Side-chain replacements in a nanobody against Group-specific protein

This site on Group-specific protein mixes nonpolar side chains with many acidic ones, along a helical stretch and its neighboring loops. A binder has to cover the greasy surface without stripping water from carboxylates that then have no partner. All structures and outcomes described here were predicted by computation, and none was measured in an experiment.

Target sequence: MAKIKVYQAKEENMETVKNIIDVEEQNPTAENLQSLYACVLDTEDMALPESYIEEDILIDSIEVMVNASQSKVRDLGAYDVIEVQNKGKKTQILLLADEEYEIIEG

Starting nanobody (VHH) sequence: QVQLQESGGGLVQPGGSLRLSCAASGFDFSRSIMSWVRQAPGEGREWVSSILPIGDFTYYADSVKGRFTIARDNVKNTLYLLMDSLKSDDTAVYYCARYARRSYVASWGQGTQVTVSS

Computed backbone of the complex, before any changes:
């Protein structure tokens, strides 16, 4: 069972987040996620086939979930952070422009 | 070649029910996110519902939540939409769609007309 959280920068903080990622070339820290972002999706028991965790299917599935949510700041996109906790391990995916992403572990 | 063929539309009274079907071929249906989208005359497309490849994960527009049910049969490569408690505002052409990222549809069928009239 995987736990999924999705973070989106609050509208007032988007310029700060872009500066951290694009100009300072740093990944958002846990402090950044708490202070600059809103948690817009928080699942407890999402059963995902392991092949979906390793494929674009995971990101596409999360896009459906976020875009359907009333809690979203905006449609899923660049600068959003997806956190996957599976089998006791946390992995973060930072979404970037042009459908790119970066996997951050720890 | 991706092919999607919707069926099951028709004329129904308010409060009535319909079941739409979509036969799919030409792609790996069991690993695809599938959606229903509708369009009323003179209006833009409105997303109705999506189902992940894992068939227990379903999502609905607020306007249909609690009244519509999306389902899939990965053996028959068929997508369904069960519509209950239909209202005149549900009148539209309903399209079966294979989802692609960036919130646009990679392919869709020709649609099936649903008309709800008193």
């Amino acid at each position: 069972m995987a736990k999924i959280k999705v973070y989106q920068a609050k509208e007032e903080n988007m310029e700060t987040v872009k500066n951290i990622i694009d100009v300072e070339e740093q990944n958002p820290t846990a402090e950044n996620l708490q202070s600059l972002y809103a948690c817009v999706l928080d699942t407890e028991d999402m059963a995902l086939p392991e092949s979906y965790i390793e494929e674009d299917i995971l990101i596409d599935s999360i896009e459906v979930m976020v875009n359907a949510s009333q809690s979203k700041v905006r449609d899923l996109g660049a600068y959003d952070v997806i956190e996957v906790q599976n089998k006791g391990k946390k992995t973060q995916i930072l979404l970037l422009a042009d459908e790119e992403y970066e996997i951050i572990e720890g | 070649q991706v092919q999607l063929q919707e069926s099951g539309g028709g004329l129904v009274q308010p409060g009535g029910s319909l079941r739409l079907s979509c036969a799919a071929s030409g792609f790996d249906f069991s690993r695809s996110i599938m959606s229903w989208v509708r369009q009323a005359p003179g209006e833009g497309r409105e997303w109705v519902s999506s189902i992940l490849p894992i068939g227990d994960f379903t999502y609905y527009a607020d306007s249909v939540k609690g009244r519509f049910t999306i389902a899939r049969d990965n053996v028959k490569n068929t997508l369904y939409l069960l519509m209950d408690s239909l209202k005149s505002d549900d009148t539209a052409v309903y399209y079966c769609a294979r989802y692609a990222r960036r919130s646009y549809v990679a392919s869709w069928g020709q649609g099936t007309q649903v008309t709800v009239s008193s």

Numbering runs sequentially along each chain, not by an antibody scheme, and residues are the binder's unless called the target's. At the start, CDR2 lay against target M46, L48, Y52, V64 and M65, while CDR3 faced target D56, D60, E63 and E99. A script chose the replacements, and each variant was built from and compared with the current lead.

Round 1 combined Y59W in CDR2 with Y104V in CDR3. Y59 had rested on target V64 and M65, and Y104 had grazed target E99. The pair ranked worse and was dropped. The variant could not be placed reliably on the target, so its contacts offered no explanation.

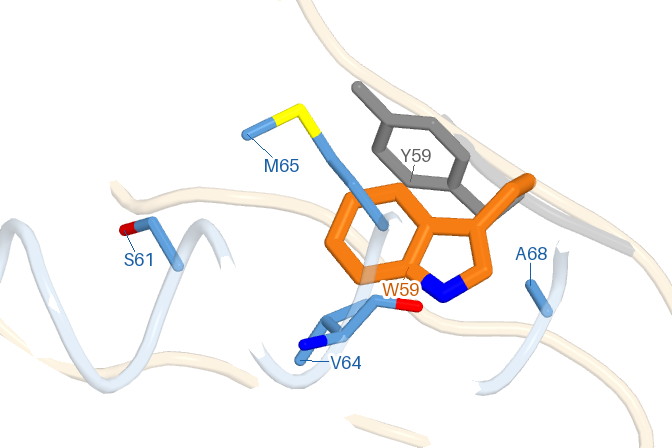
Y59W laid onto the earlier design's pose near target S61, V64, M65 and A68, with the old side chain gray, the new one orange and target residues blue. In every panel, a dashed line is a polar contact in that particular model; the text counts only contacts that most of the models share.

Round 2 made L52I in CDR2, where leucine had touched target S61 and V64. Predicted binding was stronger, and the variant became the current lead. I52 kept those neighbors and added target M65, while I54 traded target P49 for target M46 and L58. Branching closer to the backbone probably fitted the loop better to this nonpolar patch, although R102 lost its salt bridge to target E99.

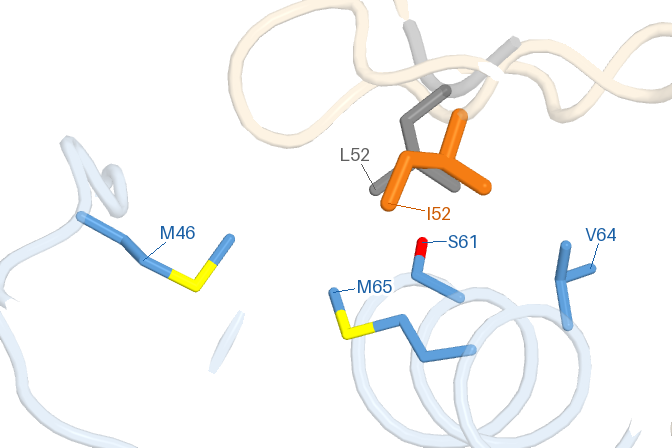
L52I beside target M46, S61, V64 and M65.

Round 3 tried P53F, at a CDR2 proline lying against target Y52 and I57. It ranked far worse and was discarded. No dependable pose emerged. The phenyl ring may have been too large, or the loop may have needed proline's restraint.

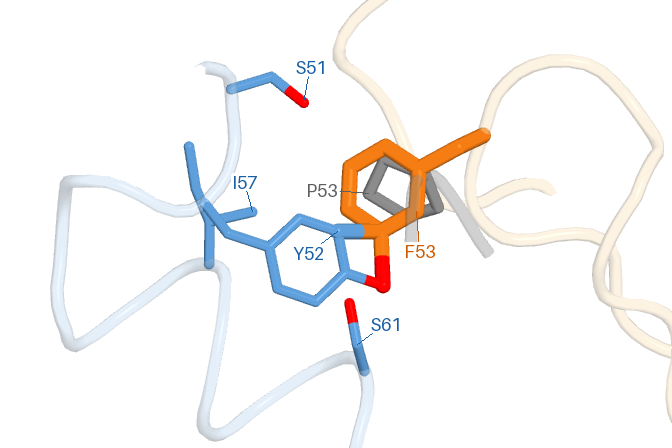
P53F beside target S51, Y52, I57 and S61.

Round 4 introduced Y59M, where the tyrosine now spanned target V64, M65 and A68. The replacement was computed to be unfavorable, so Y59 stayed. Methionine reached target V64 and M65 but not A68. A flexible chain probably covered this helix face less well than a broad ring, despite new contacts elsewhere in CDR2.

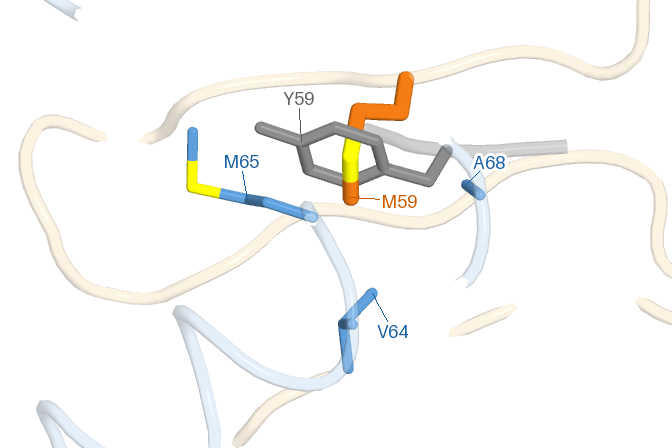
Y59M beside target V64, M65 and A68.

Round 5 made R31S in CDR1, where arginine had leaned on target Y52 and I57. Predicted binding was far weaker, and R31 was retained. Serine made no lasting contact, and P53 lost its contact with target I57. The short side chain probably could not reach this edge of the site.

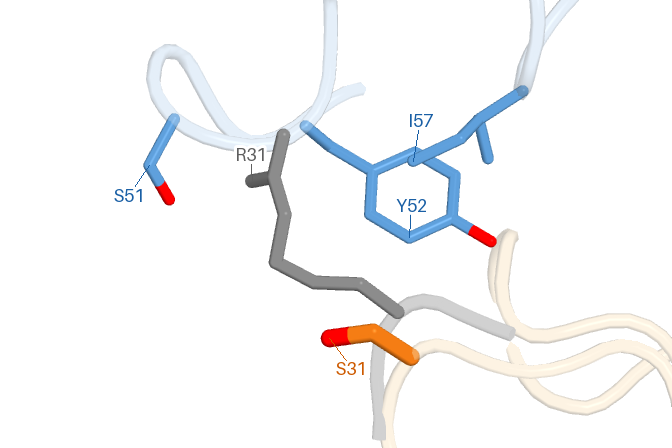
R31S beside target S51, Y52 and I57.

Round 6 changed CDR3 with Y99F, A100T and V105Y. Y99 had touched target D60 and hydrogen-bonded to target E63, whereas A100 and V105 had no regular partners. The variant outperformed the current lead in silico and replaced it. F99 lay against target E63 and V64, T100 brushed target D60, and Y105 stayed unengaged. Ring packing may have made up for the lost hydrogen bond, but no single replacement could be credited.

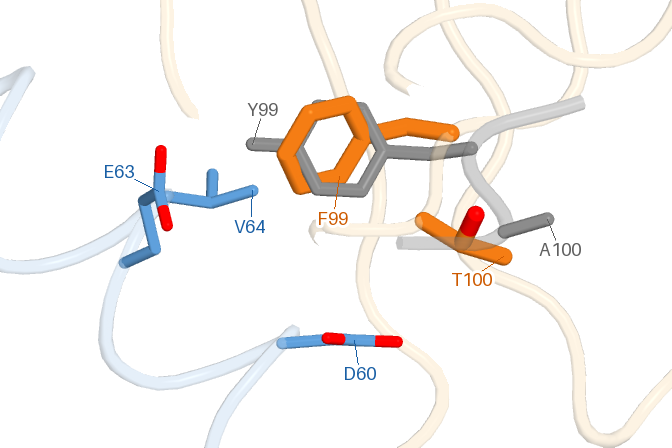
Y99F and A100T beside target D60, E63 and V64.

Round 7 paired I52L with Y105F. I52 had covered target S61, V64 and M65, and Y105 had made no consistent contact. The pair was far inferior by the score and was set aside. Its placement was uncertain. Undoing round 2 plausibly contributed, though an effect of Y105F could not be excluded.

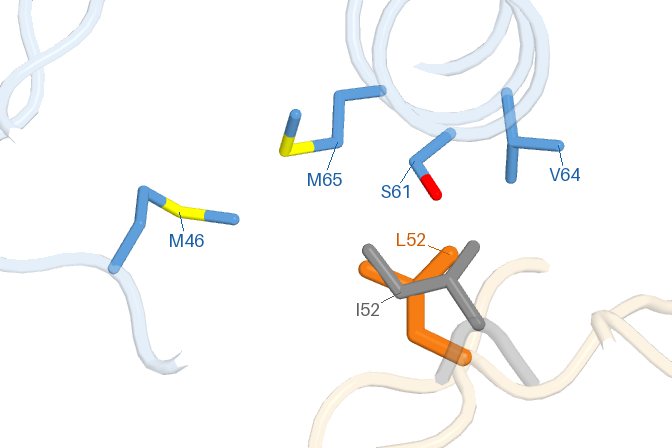
I52L beside target M46, S61, V64 and M65.

Round 8 tested R31G. In the current lead, R31 formed a salt bridge with target E55 and touched target I57. The variant ranked far worse and was not kept. Glycine only skimmed target I57, and I54 lost target L48. As with serine, the loss of reach and of positive charge near an acidic surface was a likely cause.

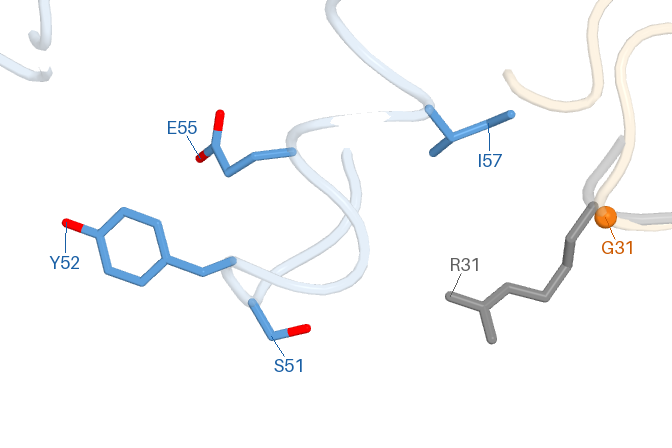
R31G beside target S51, Y52, E55 and I57.

Round 9 made I33E in CDR1, where isoleucine had sat on target D60 and S61. This was computed to be highly unfavorable, and I33 stayed. No reliable complex was obtained, but a partly buried carboxylate next to target D60 would be expected to suffer both repulsion and loss of hydration.

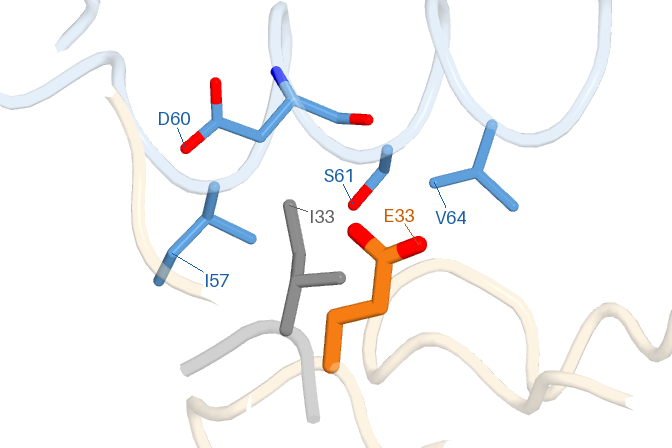
I33E beside target I57, D60, S61 and V64.

Round 10 combined S50L and P53N in CDR2. S50 had lightly touched target V64, and P53 had rested on target Y52. The variant underperformed by a wide margin in silico and was dropped. Its binding mode was unresolved. Losing the proline may have mattered, as in round 3, and leucine may also have crowded position 50.

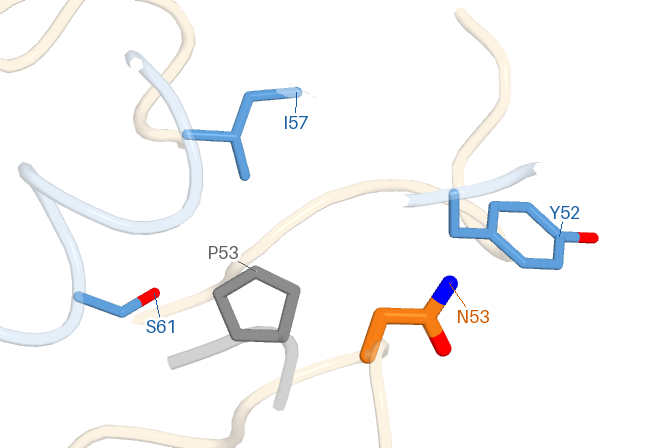
P53N beside target Y52, I57 and S61.

Round 11 paired G55A in CDR2 with Y104K in CDR3. Neither old residue had a persistent target contact. The pair ranked better and became the current lead. A55 remained unengaged, but K104 formed salt bridges with target E63 and E99. W47 gained target A68 and R102 gained target E100, while R31 lost its hold on target E55 and I57. Charge pairing by the lysine was the likeliest explanation, although it was never tested apart from G55A.

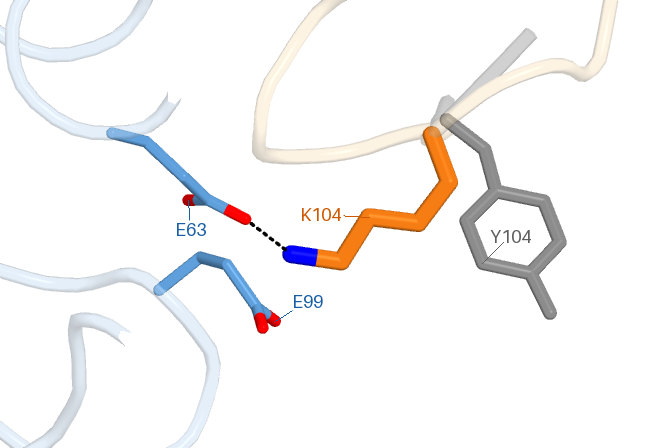
Y104K beside target E63 and E99.

Round 12 brought together S50D, Y59R and R101S. S50 had contacted target V64, and Y59 target V64, M65 and A68. R101 in CDR3 had stretched along target I59, D60, E63 and E99, with hydrogen bonds to target D60 and E99. Predicted binding was much weaker, and the current lead stood. No trustworthy pose was found. Placing charges on the nonpolar patch and removing one from the acidic patch could each have hurt.

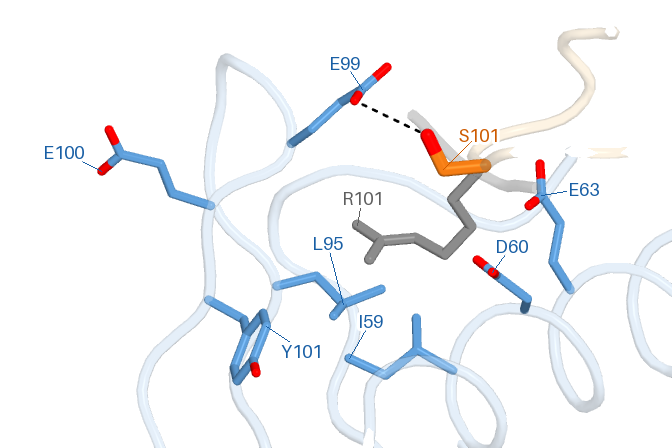
R101S beside target I59, D60, E63 and E99.

Round 13 made F99I and R101T. F99 had lain on target E63 and V64, and R101 on target I59, D60, E63 and E99. The variant ranked worse and was not carried forward. Both new side chains made only glancing contacts, and R102 exchanged its salt bridges to target D56 and E100 for contacts with target D60 and E99. The smaller residues probably left this area underfilled.

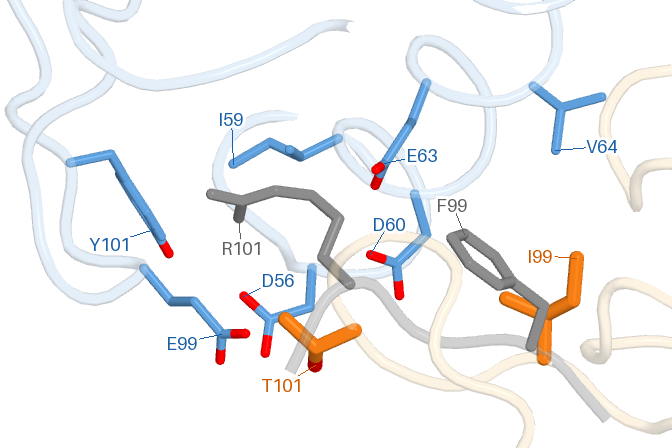
R101T and F99I beside target D56, D60, E63, V64 and E99.

Round 14 combined R31K, I33A and Y59F. R31 had only brushed target Y52 and I57, I33 had covered target D60, S61 and V64, and Y59 had spanned target V64, M65 and A68. The set was inferior by the score and was dropped. K31 paired with target E55, but A33 scarcely reached target V64 and F59 kept only target M65. The lost packing apparently outweighed the new salt bridge.

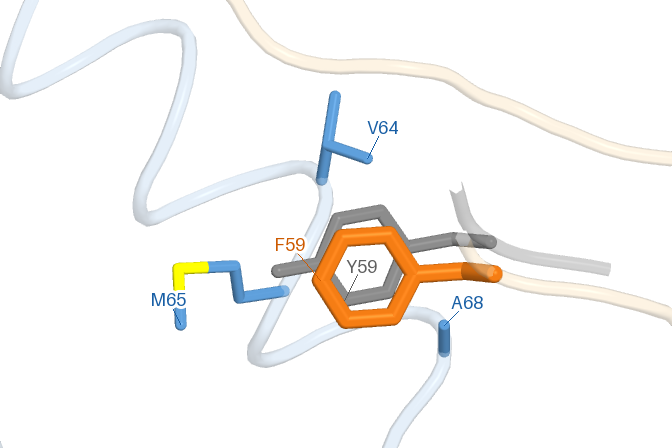
Y59F beside target V64, M65 and A68.

Round 15 tried I52L with F99M. I52 had contacted target S61, V64 and M65, and F99 target E63 and V64. The pair was computed to be strongly unfavorable, and neither was kept. L52 had the same partners, M99 lost target E63, and I33, W47 and S50 also lost packing. The altered shapes may have shifted how the binder sat on the helix.

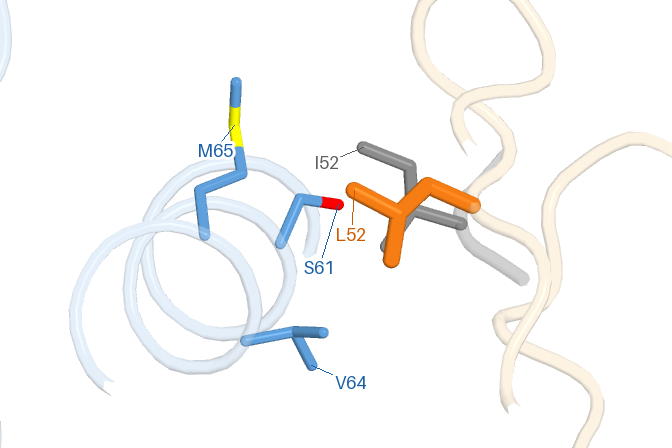
I52L beside target S61, V64 and M65.

Round 16 made I54L and Y59N in CDR2. I54 had nestled among target M46, L48, Y52 and S61, and Y59 had lain across target V64, M65 and A68. The variant ranked far worse, leaving the current lead in place. L54 lost target L48 and Y52, and N59 held only target A68. Thinner coverage of the nonpolar patch, from either replacement or both, was the probable cause.

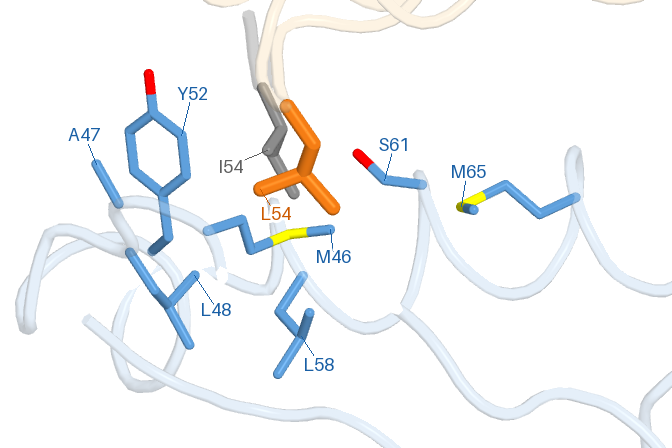
I54L beside target M46, L48, Y52 and S61.

Round 17 combined I52L, F99Y and S103N. I52 had touched target S61, V64 and M65, F99 had touched target E63 and V64, and S103 in CDR3 had no stable partner. The variant underperformed in silico and was not adopted. L52 kept the same neighbors, Y99 hydrogen-bonded to target E63, and N103 found no partner. W47, S50 and R102 lost contacts, which the restored hydrogen bond apparently did not offset.

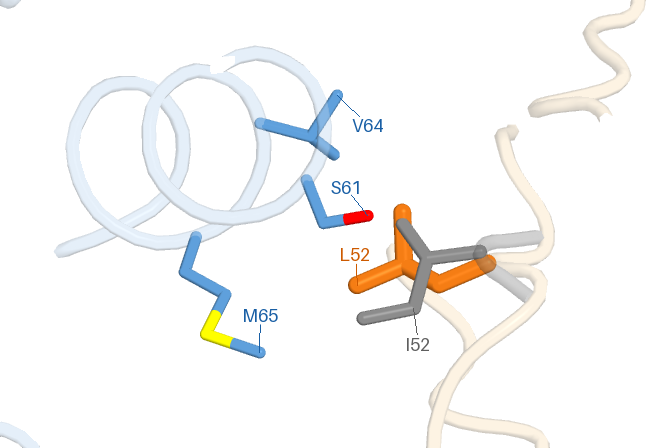
I52L near target S61, V64 and M65.

The best design overall came from round 11 and carried L52I, G55A, Y99F, A100T, Y104K and V105Y. It ranked far better than the start, and its interface was predicted with moderate confidence.

Final sequence: QVQLQESGGGLVQPGGSLRLSCAASGFDFSRSIMSWVRQAPGEGREWVSSIIPIADFTYYADSVKGRFTIARDNVKNTLYLLMDSLKSDDTAVYYCARFTRRSKYASWGQGTQVTVSS

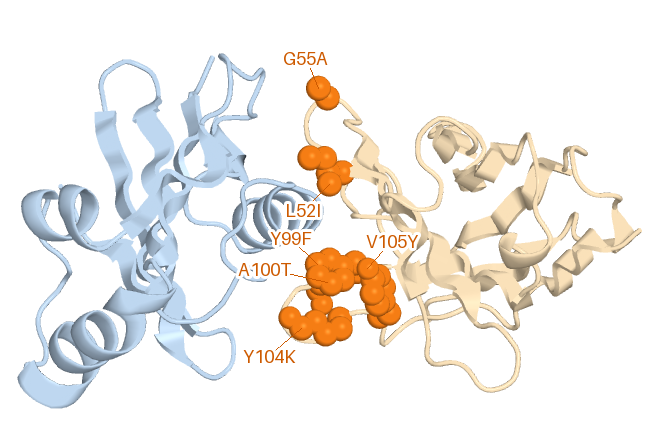
The whole final complex, with the target pale blue, the binder pale orange and the side chains that differ from the start as orange spheres.

On the target's nonpolar patch, the predictions favored closely fitted, uncharged side chains. I33, I52 and F99 gathered around target V64, P53 and I54 met target Y52, I54 and F57 covered target M46, and Y59 and framework W47 reached target A68. Shape mattered as well as hydrophobicity: isoleucine over leucine at position 52 was the only gain traced to a single replacement, and every variant lacking P53 or Y59 ranked worse.

Opposite the acidic patch, the predictions favored long, positively charged CDR3 side chains, with R101 along target D60, E63 and E99, R102 paired with target D56 and E100, and K104 paired with target E63 and E99. They argued against an acid at position 33, a bulky ring at 53, and serine or glycine at 31, even though R31 made little contact in the final model. Evidence from combined replacements, which is less direct, also weighed against shrinking I33, F99 or R101 and against putting charges beside target V64 and M65.